# Fitting a minibinder to a streptococcal TRCF-like domain

## The site

How does a small helical protein cover a greasy surface that has charges and a strand along its border? Nonpolar side chains call for close packing, while charged groups and backbone amides need partners to replace the water they lose. This site, on a TRCF-like domain protein from Streptococcus, posed both problems together.

Target sequence: MIDRFGEYPDVVAFLLEIGLIKFYLDQVFVQLIERKQQSVVVRFEKISQRFFLTQDYFEALSVTDLQARISENKGLIEVIFNVKNKKDYKILEELLQFSEKLVEIKNQKKDC

Starting minibinder, 71 residues: SAIDEIFEALLPVFRLFGGEAYEEFLRFRERYKSTKDEEEQREILRELFKALKIFAEEFIREIFFGLSRNQ

Modelled complex:
């Protein structure tokens, strides 16, 4: 491997981004994320409904550059992103923005 | 050092995901700290950065899938 520090910061930065996504997702009660052929499904735990109204999910979606819809599966809220023709790094960037915005919304309600 | 900073910055990420990747990361850290031989340190770092790419792929799959399917 290369003895230049500039060569490996990319994987380090990528891991830090992955860590941030996990950190934020854990705070907004995500039960699972499932990648399908052309979609990514984010399913929330039931407790998320104590903190978020439907409009909060739409507000968080508004900061993303992906089309998405909100659905219900057996009483749980699912946000379903259309990721057709999107590379993994783009999907991760949008998930980070989405989850970070949800954390921000949750914290604003807690501080009021 | 820059290398120590990398270990410090990534430790919380590996702790979040846990499991074998976390244990392997800790072993890399210990191996690196246990030697003063520059050639040995350089070899450990080479192995580490190769492993970091693999760990990143595993962590992405954990985020997107939640439960492993057979590879």
């Amino acid at each position: 491997m290369i003895d230049r520090f500039g060569e490996y910061p990319d994987v380090v930065a990528f891991l830090l981004e992955i860590g941030l996504i996990k950190f934020y997702l854990d705070q907004v009660f995500v039960q699972l994320i499932e990648r399908k052929q052309q979609s990514v499904v984010v399913r929330f735990e039931k407790i998320s409904q104590r903190f978020f109204l439907t409009q909060d999910y739409f507000e968080a979606l508004s900061v993303t550059d992906l089309q998405a819809r909100i659905s219900e599966n057996k009483g749980l809220i699912e946000v379903i992103f259309n990721v057709k023709n999107k590379k993994d790094y783009k999907i991760l960037e949008e998930l980070l923005q989405f989850s970070e915005k949800l954390v921000e919304i949750k914290n604003q309600k807690k501080d009021c | 050092s820059a290398i120590d900073e990398i270990f410090e910055a990534l430790l919380p990420v590996f702790r979040l995901f846990g499991g074998e990747a976390y244990e392997e990361f800790l072993r890399f850290r210990e191996r690196y700290k246990s030697t003063k031989d520059e050639e040995e340190q350089r070899e450990i770092l080479r192995e580490l950065f190769k492993a970091l790419k693999i760990f990143a792929e595993e962590f992405i799959r954990e985020i997107f899938f939640g439960l492993s399917r057979n590879q």

At the outset, the binder's first and third helices lay against the target's helical face, around target Leu15. Binder Phe64 and Phe65 made backbone hydrogen bonds to the neighboring target strand. All structures and binding effects described here were predicted by computation, and none was measured. Each mutant was made from, and compared with, the best design so far, the incumbent.

## The helical face and the neighboring strand

The mutant p.Ala9Val/p.Val13Lys ranked far lower than the starting design. In the binder's first helix, Ala9 had only grazed target Leu16, whereas Val13 had rested on target Leu16 and Gly19. The mutant could not be placed reliably on the target. A charged lysine probably suited that nonpolar patch poorly, although the valine at position 9 may have contributed.

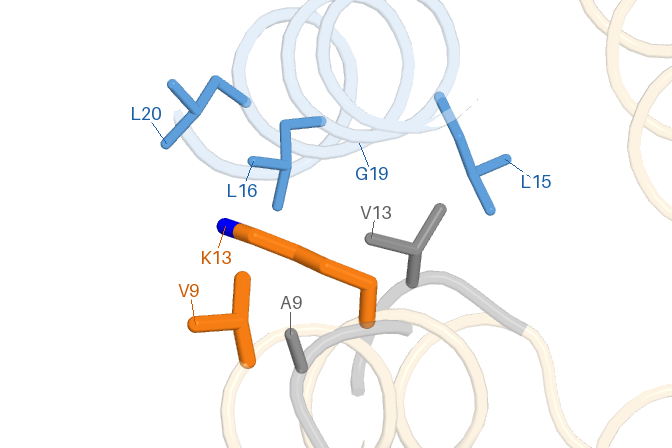
The p.Ala9Val/p.Val13Lys sites, with old side chains gray, new ones orange, and target Leu15, Leu16, Gly19 and Leu20 blue. Throughout, dashed lines are the polar contacts of just the one model drawn; a bond that most other predictions lack is treated as absent in the text.

With p.Phe65Asp/p.Leu67Tyr, predicted binding was improved, and this mutant became the incumbent. Leu67, in the loop after the binder's third helix, had lacked a steady partner. Tyr67 lay against target Leu25, Val30 and Ile33, and hydrogen-bonded to target Asp26 and to the backbone of Leu25 and Asp26. Binder Asp65 gave up its predecessor's backbone bond to target Ile33, only brushing Ile33 and Arg35. Tyrosine, offering both a ring and a hydroxyl to a mixed surface, seemed the likelier source of the gain.

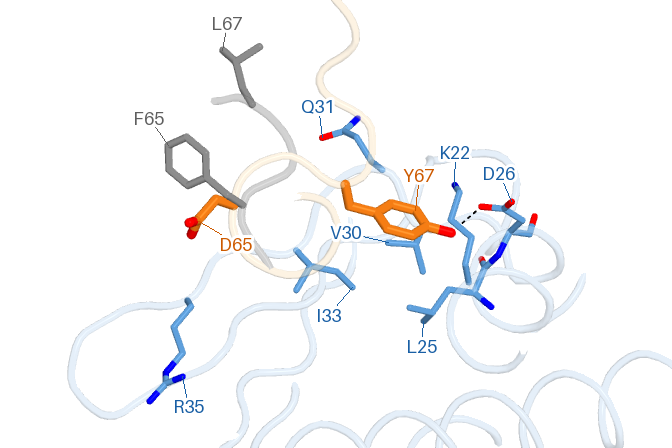
The p.Phe65Asp/p.Leu67Tyr sites near target Leu25, Asp26, Val30, Ile33 and Arg35, with the old binder laid onto the new pose.

## Along the binder's third helix

The pair p.Glu5Ala/p.Leu52Ala scored far below the incumbent. Binder Leu52 had covered target Val11 and Leu15, which alanine could scarcely reach. Packing also disappeared between binder Leu10 and target Leu16, and between binder Ala56 and target Leu15. Position 5 had no lasting contact in either form, so a gap in the hydrophobic center was the more direct explanation, though unproven.

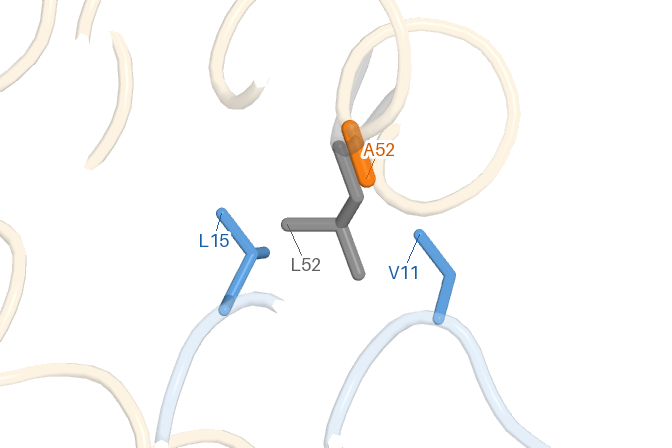
The p.Leu52Ala substitution opposite target Val11 and Leu15.

Predicted binding was reduced by p.Phe49Met/p.Ile63Val/p.Asp65Glu. Methionine kept the phenylalanine's packing against target Tyr8 but lost Val11. The shorter valine no longer skimmed target Leu25, and glutamate lost the aspartate's faint contacts with target Ile33 and Arg35. Several small losses along the helix may have added up.

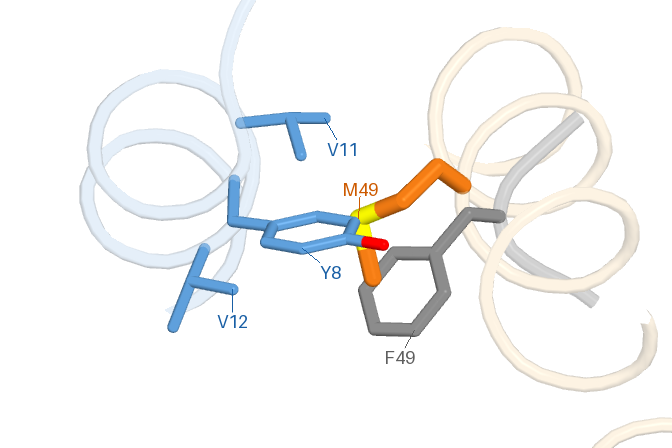
The p.Phe49Met substitution beside target Tyr8, Val11 and Val12.

The mutant p.Phe49Tyr/p.Ile63Tyr/p.Gly66Val was far inferior by the score, and it yielded no dependable model of the complex. Binder Ile63 had sat lightly among target Ile18, Ile21, Leu25 and Ile33, where a tyrosine may have been too bulky. The added hydroxyl near target Tyr8 and Val11, or the loss of a flexible glycine beside target Ile33, could also have mattered.

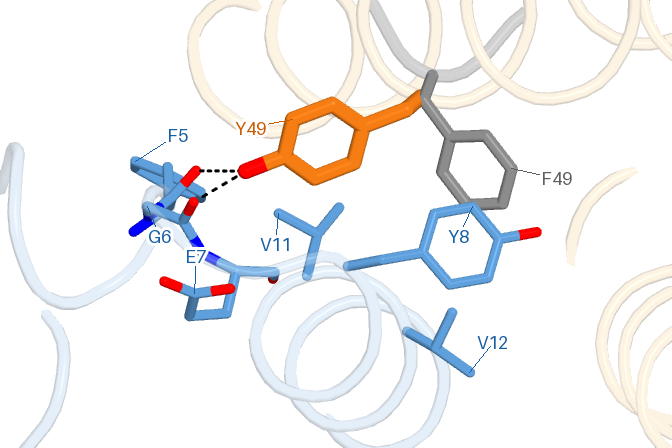
The p.Phe49Tyr site, with target residues including Tyr8, Val11 and Val12.

For p.Phe17Asp/p.Leu52Ser/p.Asp65Ala, predicted binding was greatly reduced, and the binder's placement became uncertain. Binder Phe17 had leaned on target Ile18 and Lys22, and binder Leu52 on target Val11 and Leu15. Making both polar plausibly removed hydrophobic support from both contacting helices at once. Binder Asp65 had only marginal contacts to lose.

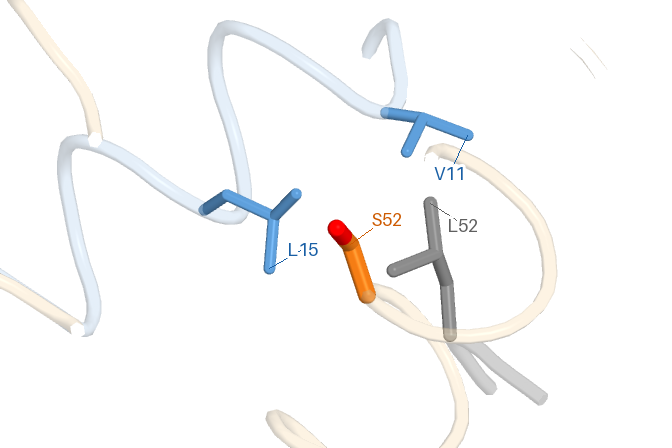
The p.Leu52Ser substitution facing target Val11 and Leu15.

## Around target Arg35 and Asp88

The mutant p.Leu16Ala/p.Lys53Glu/p.Phe64Leu ranked higher and took over as incumbent. Binder Phe64 had contacted target Arg35, Val40, Ile91, Leu92 and Leu95, with a backbone bond to Arg35. The smaller leucine settled against target Arg35, Asp88 and Ile91. Nearby, binder Asp65 gained a salt bridge to target Arg35, binder Tyr67 a backbone bond to target Ile33, and binder Ile60 a contact with target Asp88.

Binder Glu53 also met target Val11 more fully than lysine had. There were costs: alanine surrendered most of the packing against target Lys22 and Phe23, and binder Tyr67 lost a hydrogen bond to target Asp26. Leucine may have let the helix end seat better, but its effect was not isolated.

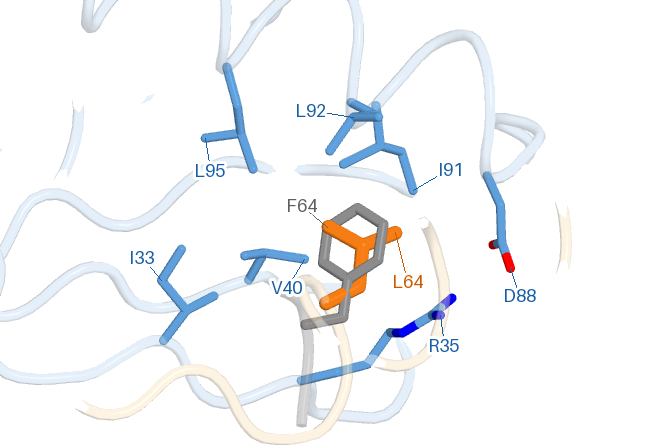
The p.Phe64Leu substitution among target Arg35, Val40, Asp88, Ile91, Leu92 and Leu95.

The combination p.Glu5Arg/p.Leu64Phe/p.Asp65Lys scored far below this new incumbent. Lysine abolished the salt bridge and put a positive charge near target Arg35. The restored phenylalanine touched target Ile33, Arg35 and Leu92, while binder Phe59, Ile60 and Ile63 each lost some packing. Binder Arg5 found no steady partner. Charge repulsion and a displaced helix end were both reasonable explanations.

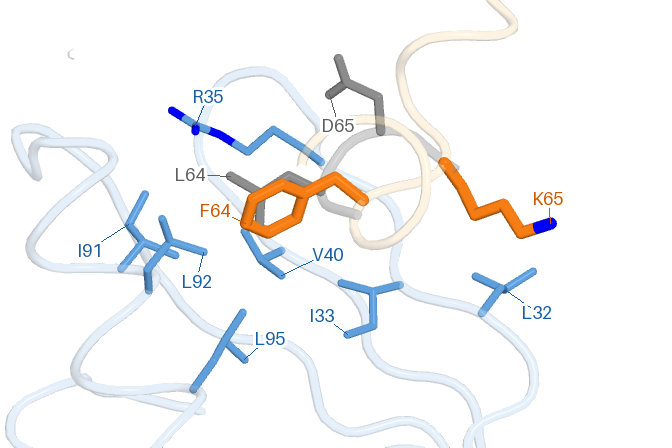
The p.Leu64Phe/p.Asp65Lys sites with target Ile33, Arg35, Ile91 and Leu92.

The mutant p.Phe14Val/p.Phe49Leu/p.Ile60Thr was superior by the score, and all three substitutions were carried forward. Each one reduced direct contact. Valine let go of target Leu15, leucine only skirted target Pro9, Val11 and Val12, and threonine kept target Asp88 and Leu92 while leaving Phe14, Ile18 and Tyr89.

Elsewhere, binder Ala16, Ala56 and Leu64 gained packing against target Lys22, Phe14 and Leu92, respectively. Smaller side chains perhaps allowed a closer approach, and threonine's hydroxyl may have suited the neighborhood of target Asp88. The contacts alone did not settle the cause.

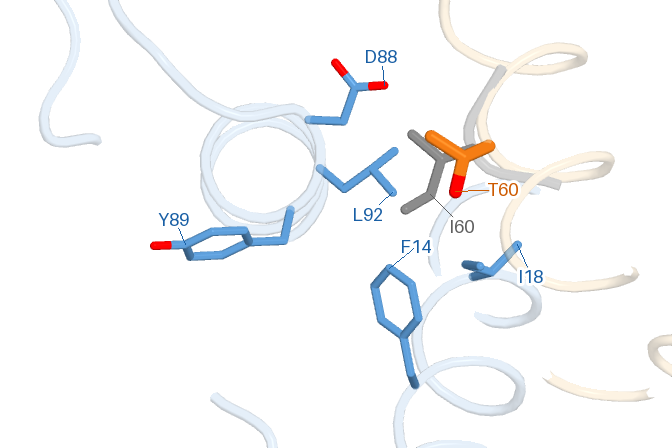
The p.Ile60Thr substitution near target Phe14, Ile18, Asp88, Tyr89 and Leu92.

## The target helix around Leu15

With p.Ala9Phe/p.Glu53Gly, the design ranked lower than the incumbent. Despite its size, phenylalanine made only glancing contact with target Leu16. Glycine lost most of the glutamate's packing against target Val11 and, being a poor helix former, may also have loosened the binder's third helix.

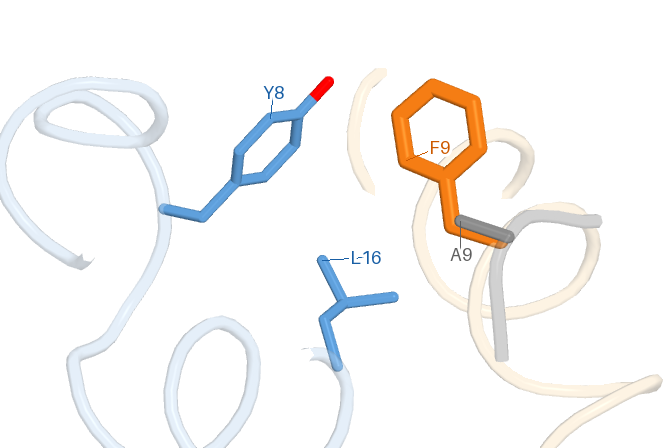
The p.Ala9Phe substitution beside target Tyr8 and Leu16.

Predicted binding was sharply reduced for p.Ala2Tyr/p.Glu5Ala/p.Phe59Leu. Binder Phe59 had rested on target Leu15, but leucine turned to target Ile18 instead. The new tyrosine and alanine made only faint contacts around target Tyr8, and binder Ala16 came off target Lys22. Fresh packing elsewhere, including binder Phe55 against target Leu15, evidently did not compensate.

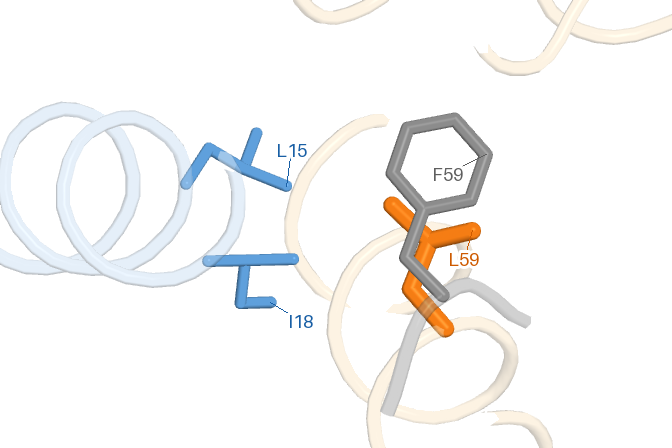
The p.Phe59Leu substitution with target Leu15 and Ile18.

The mutant p.Glu5Ala/p.Phe55Trp/p.Phe59Leu ranked far lower as well. Binder Leu59 again exchanged target Leu15 for Ile18, and tryptophan lost the light touch that binder Phe55 had on Leu15. Binder Arg69 gained a salt bridge to target Asp26, but binder Tyr67 lost a hydrogen bond it had by then regained there. These two mutants suggested that the ring at position 59 mattered. Both also removed binder Glu5, however, so the effects could not be separated.

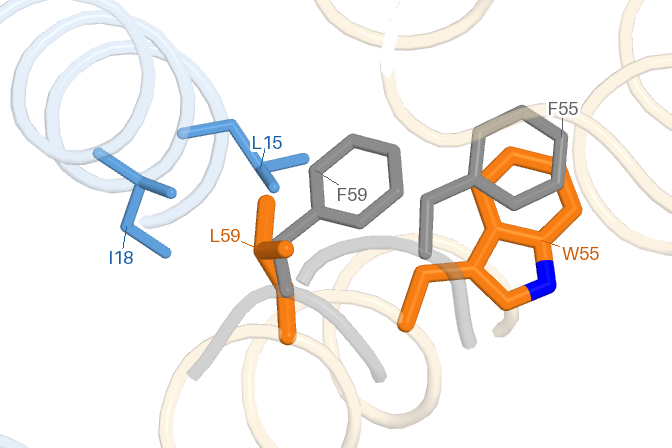
The p.Phe55Trp/p.Phe59Leu sites opposite target Leu15 and Ile18.

## The binder's tail and the target strand

Predicted binding was essentially unchanged by p.Asp4Glu/p.Gly66Ser, and the incumbent stayed. Neither acid at binder position 4 engaged the target steadily, and serine grazed target Ile33 much as glycine had. These peripheral positions appeared to tolerate mild changes.

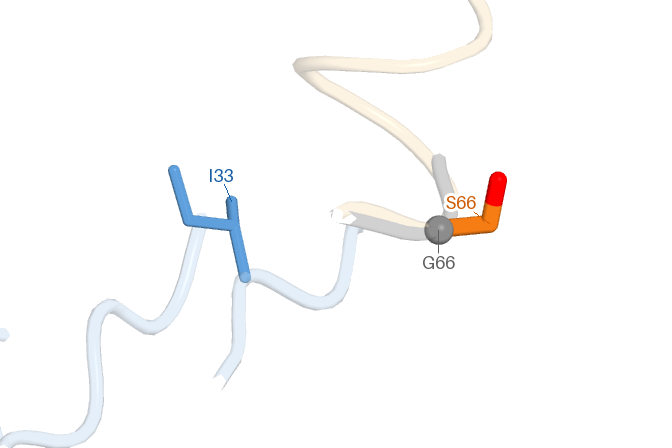
The p.Gly66Ser substitution next to target Ile33.

The mutant p.Leu10Ile/p.Leu64Glu/p.Arg69Val scored far below the incumbent, with no trustworthy bound arrangement. Binder Leu10 had spanned target Val12, Leu15 and Leu16. Binder Arg69 had lain along target Phe29, Val30, Gln31 and Glu45, with a backbone bond to Gln31. Glutamate at position 64 would have brought a negative charge toward target Asp88, Ile91 and Leu92, an acidic and greasy pocket. Disturbing any of these three sites could have been responsible.

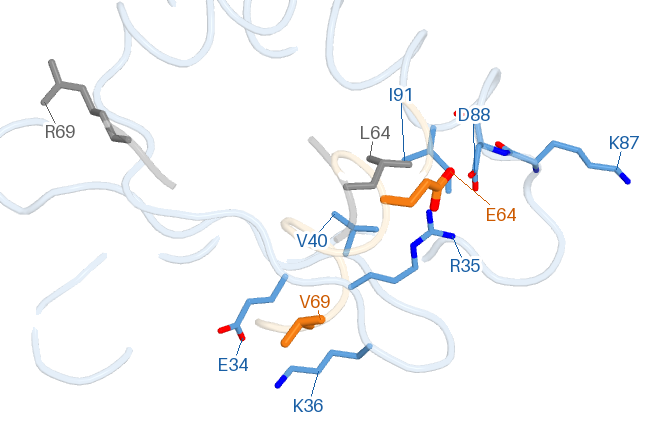
The p.Leu64Glu/p.Arg69Val sites, with the mutant laid onto the earlier design's pose, near target Glu34, Arg35, Asp88 and Ile91.

By the score, p.Ile63Asn/p.Tyr67Ser/p.Arg69Tyr was far inferior, and its position on the target was unresolved. Asparagine put a polar amide where isoleucine had met target Ile21 and Leu92. Serine kept a hydroxyl but presumably lacked the reach to bond with target Asp26 or cover Leu25, Val30, Leu32 and Ile33. The new tyrosine also removed a positive charge beside target Glu45.

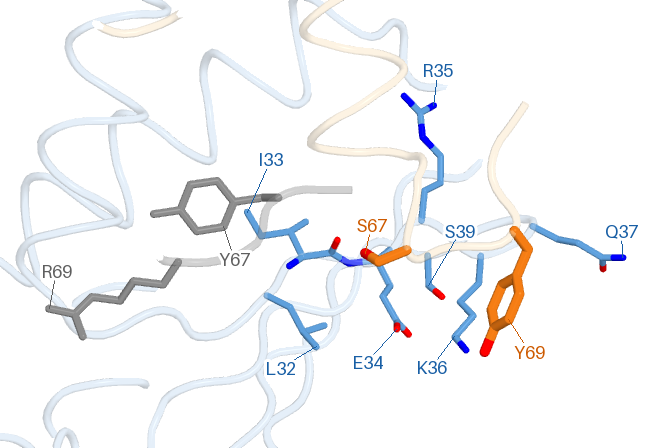
The p.Tyr67Ser/p.Arg69Tyr sites, with the mutant laid onto the earlier design's pose, near target Leu32, Ile33, Glu34 and Arg35.

The pair p.Leu52Phe/p.Arg69Lys ranked lower than the incumbent. Phenylalanine retained target Val11 and Leu15 and added Val12. Lysine kept the backbone bond to target Gln31 and formed a salt bridge with target Glu45, but lost arginine's broad packing. That packing may have been worth more than the ion pair, or the larger ring may have fitted less comfortably.

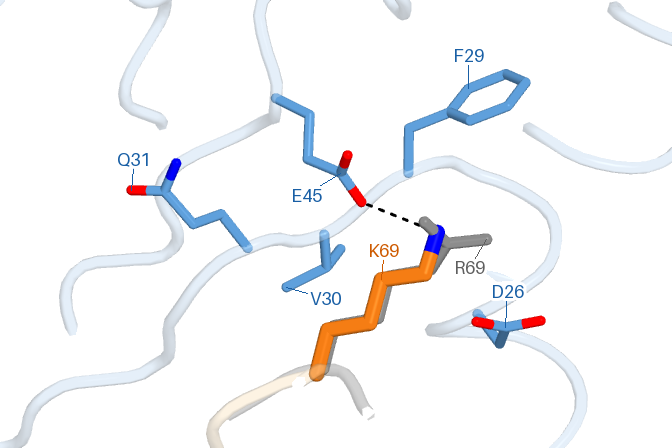
The p.Arg69Lys substitution among target Asp26, Phe29, Val30, Gln31 and Glu45.

## The whole interface

The best design overall carried p.Phe14Val/p.Leu16Ala/p.Phe49Leu/p.Lys53Glu/p.Ile60Thr/p.Phe64Leu/p.Phe65Asp/p.Leu67Tyr. It ranked far higher than the start, and its interface was predicted with confidence.

Final sequence: SAIDEIFEALLPVVRAFGGEAYEEFLRFRERYKSTKDEEEQREILRELLKALEIFAEEFTREILDGYSRNQ

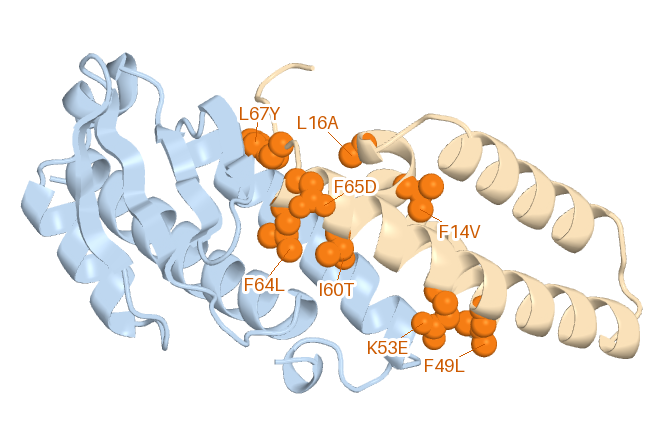
The final complex, with the target pale blue, the binder pale orange, and side chains that differ from the start as orange spheres.

What did this target want? Because substitutions came in groups, preferences at single positions remained inferences. The predictions favored a hydrophobic center, with binder Leu10, Leu52, Ala56 and Phe59 around target Leu15, flanked by nonpolar binder Val13, Phe17 and Ile63. More bulk was no general remedy, since the best design had smaller side chains at positions 14, 16, 49, 60 and 64.

At the border, the predictions favored leucine at binder position 64 and aspartate at 65, both against target Arg35. They also favored tyrosine at 67, for combined packing and hydrogen bonding, and arginine at 69, along target Phe29 to Gln31. They disfavored mutants that made the hydrophobic anchors polar, resized binder Leu52, shortened binder Phe59, or set like charges beside target Arg35 or Asp88. Every mutant that replaced binder Glu5 also scored far below its incumbent, a pattern that its contacts did not explain.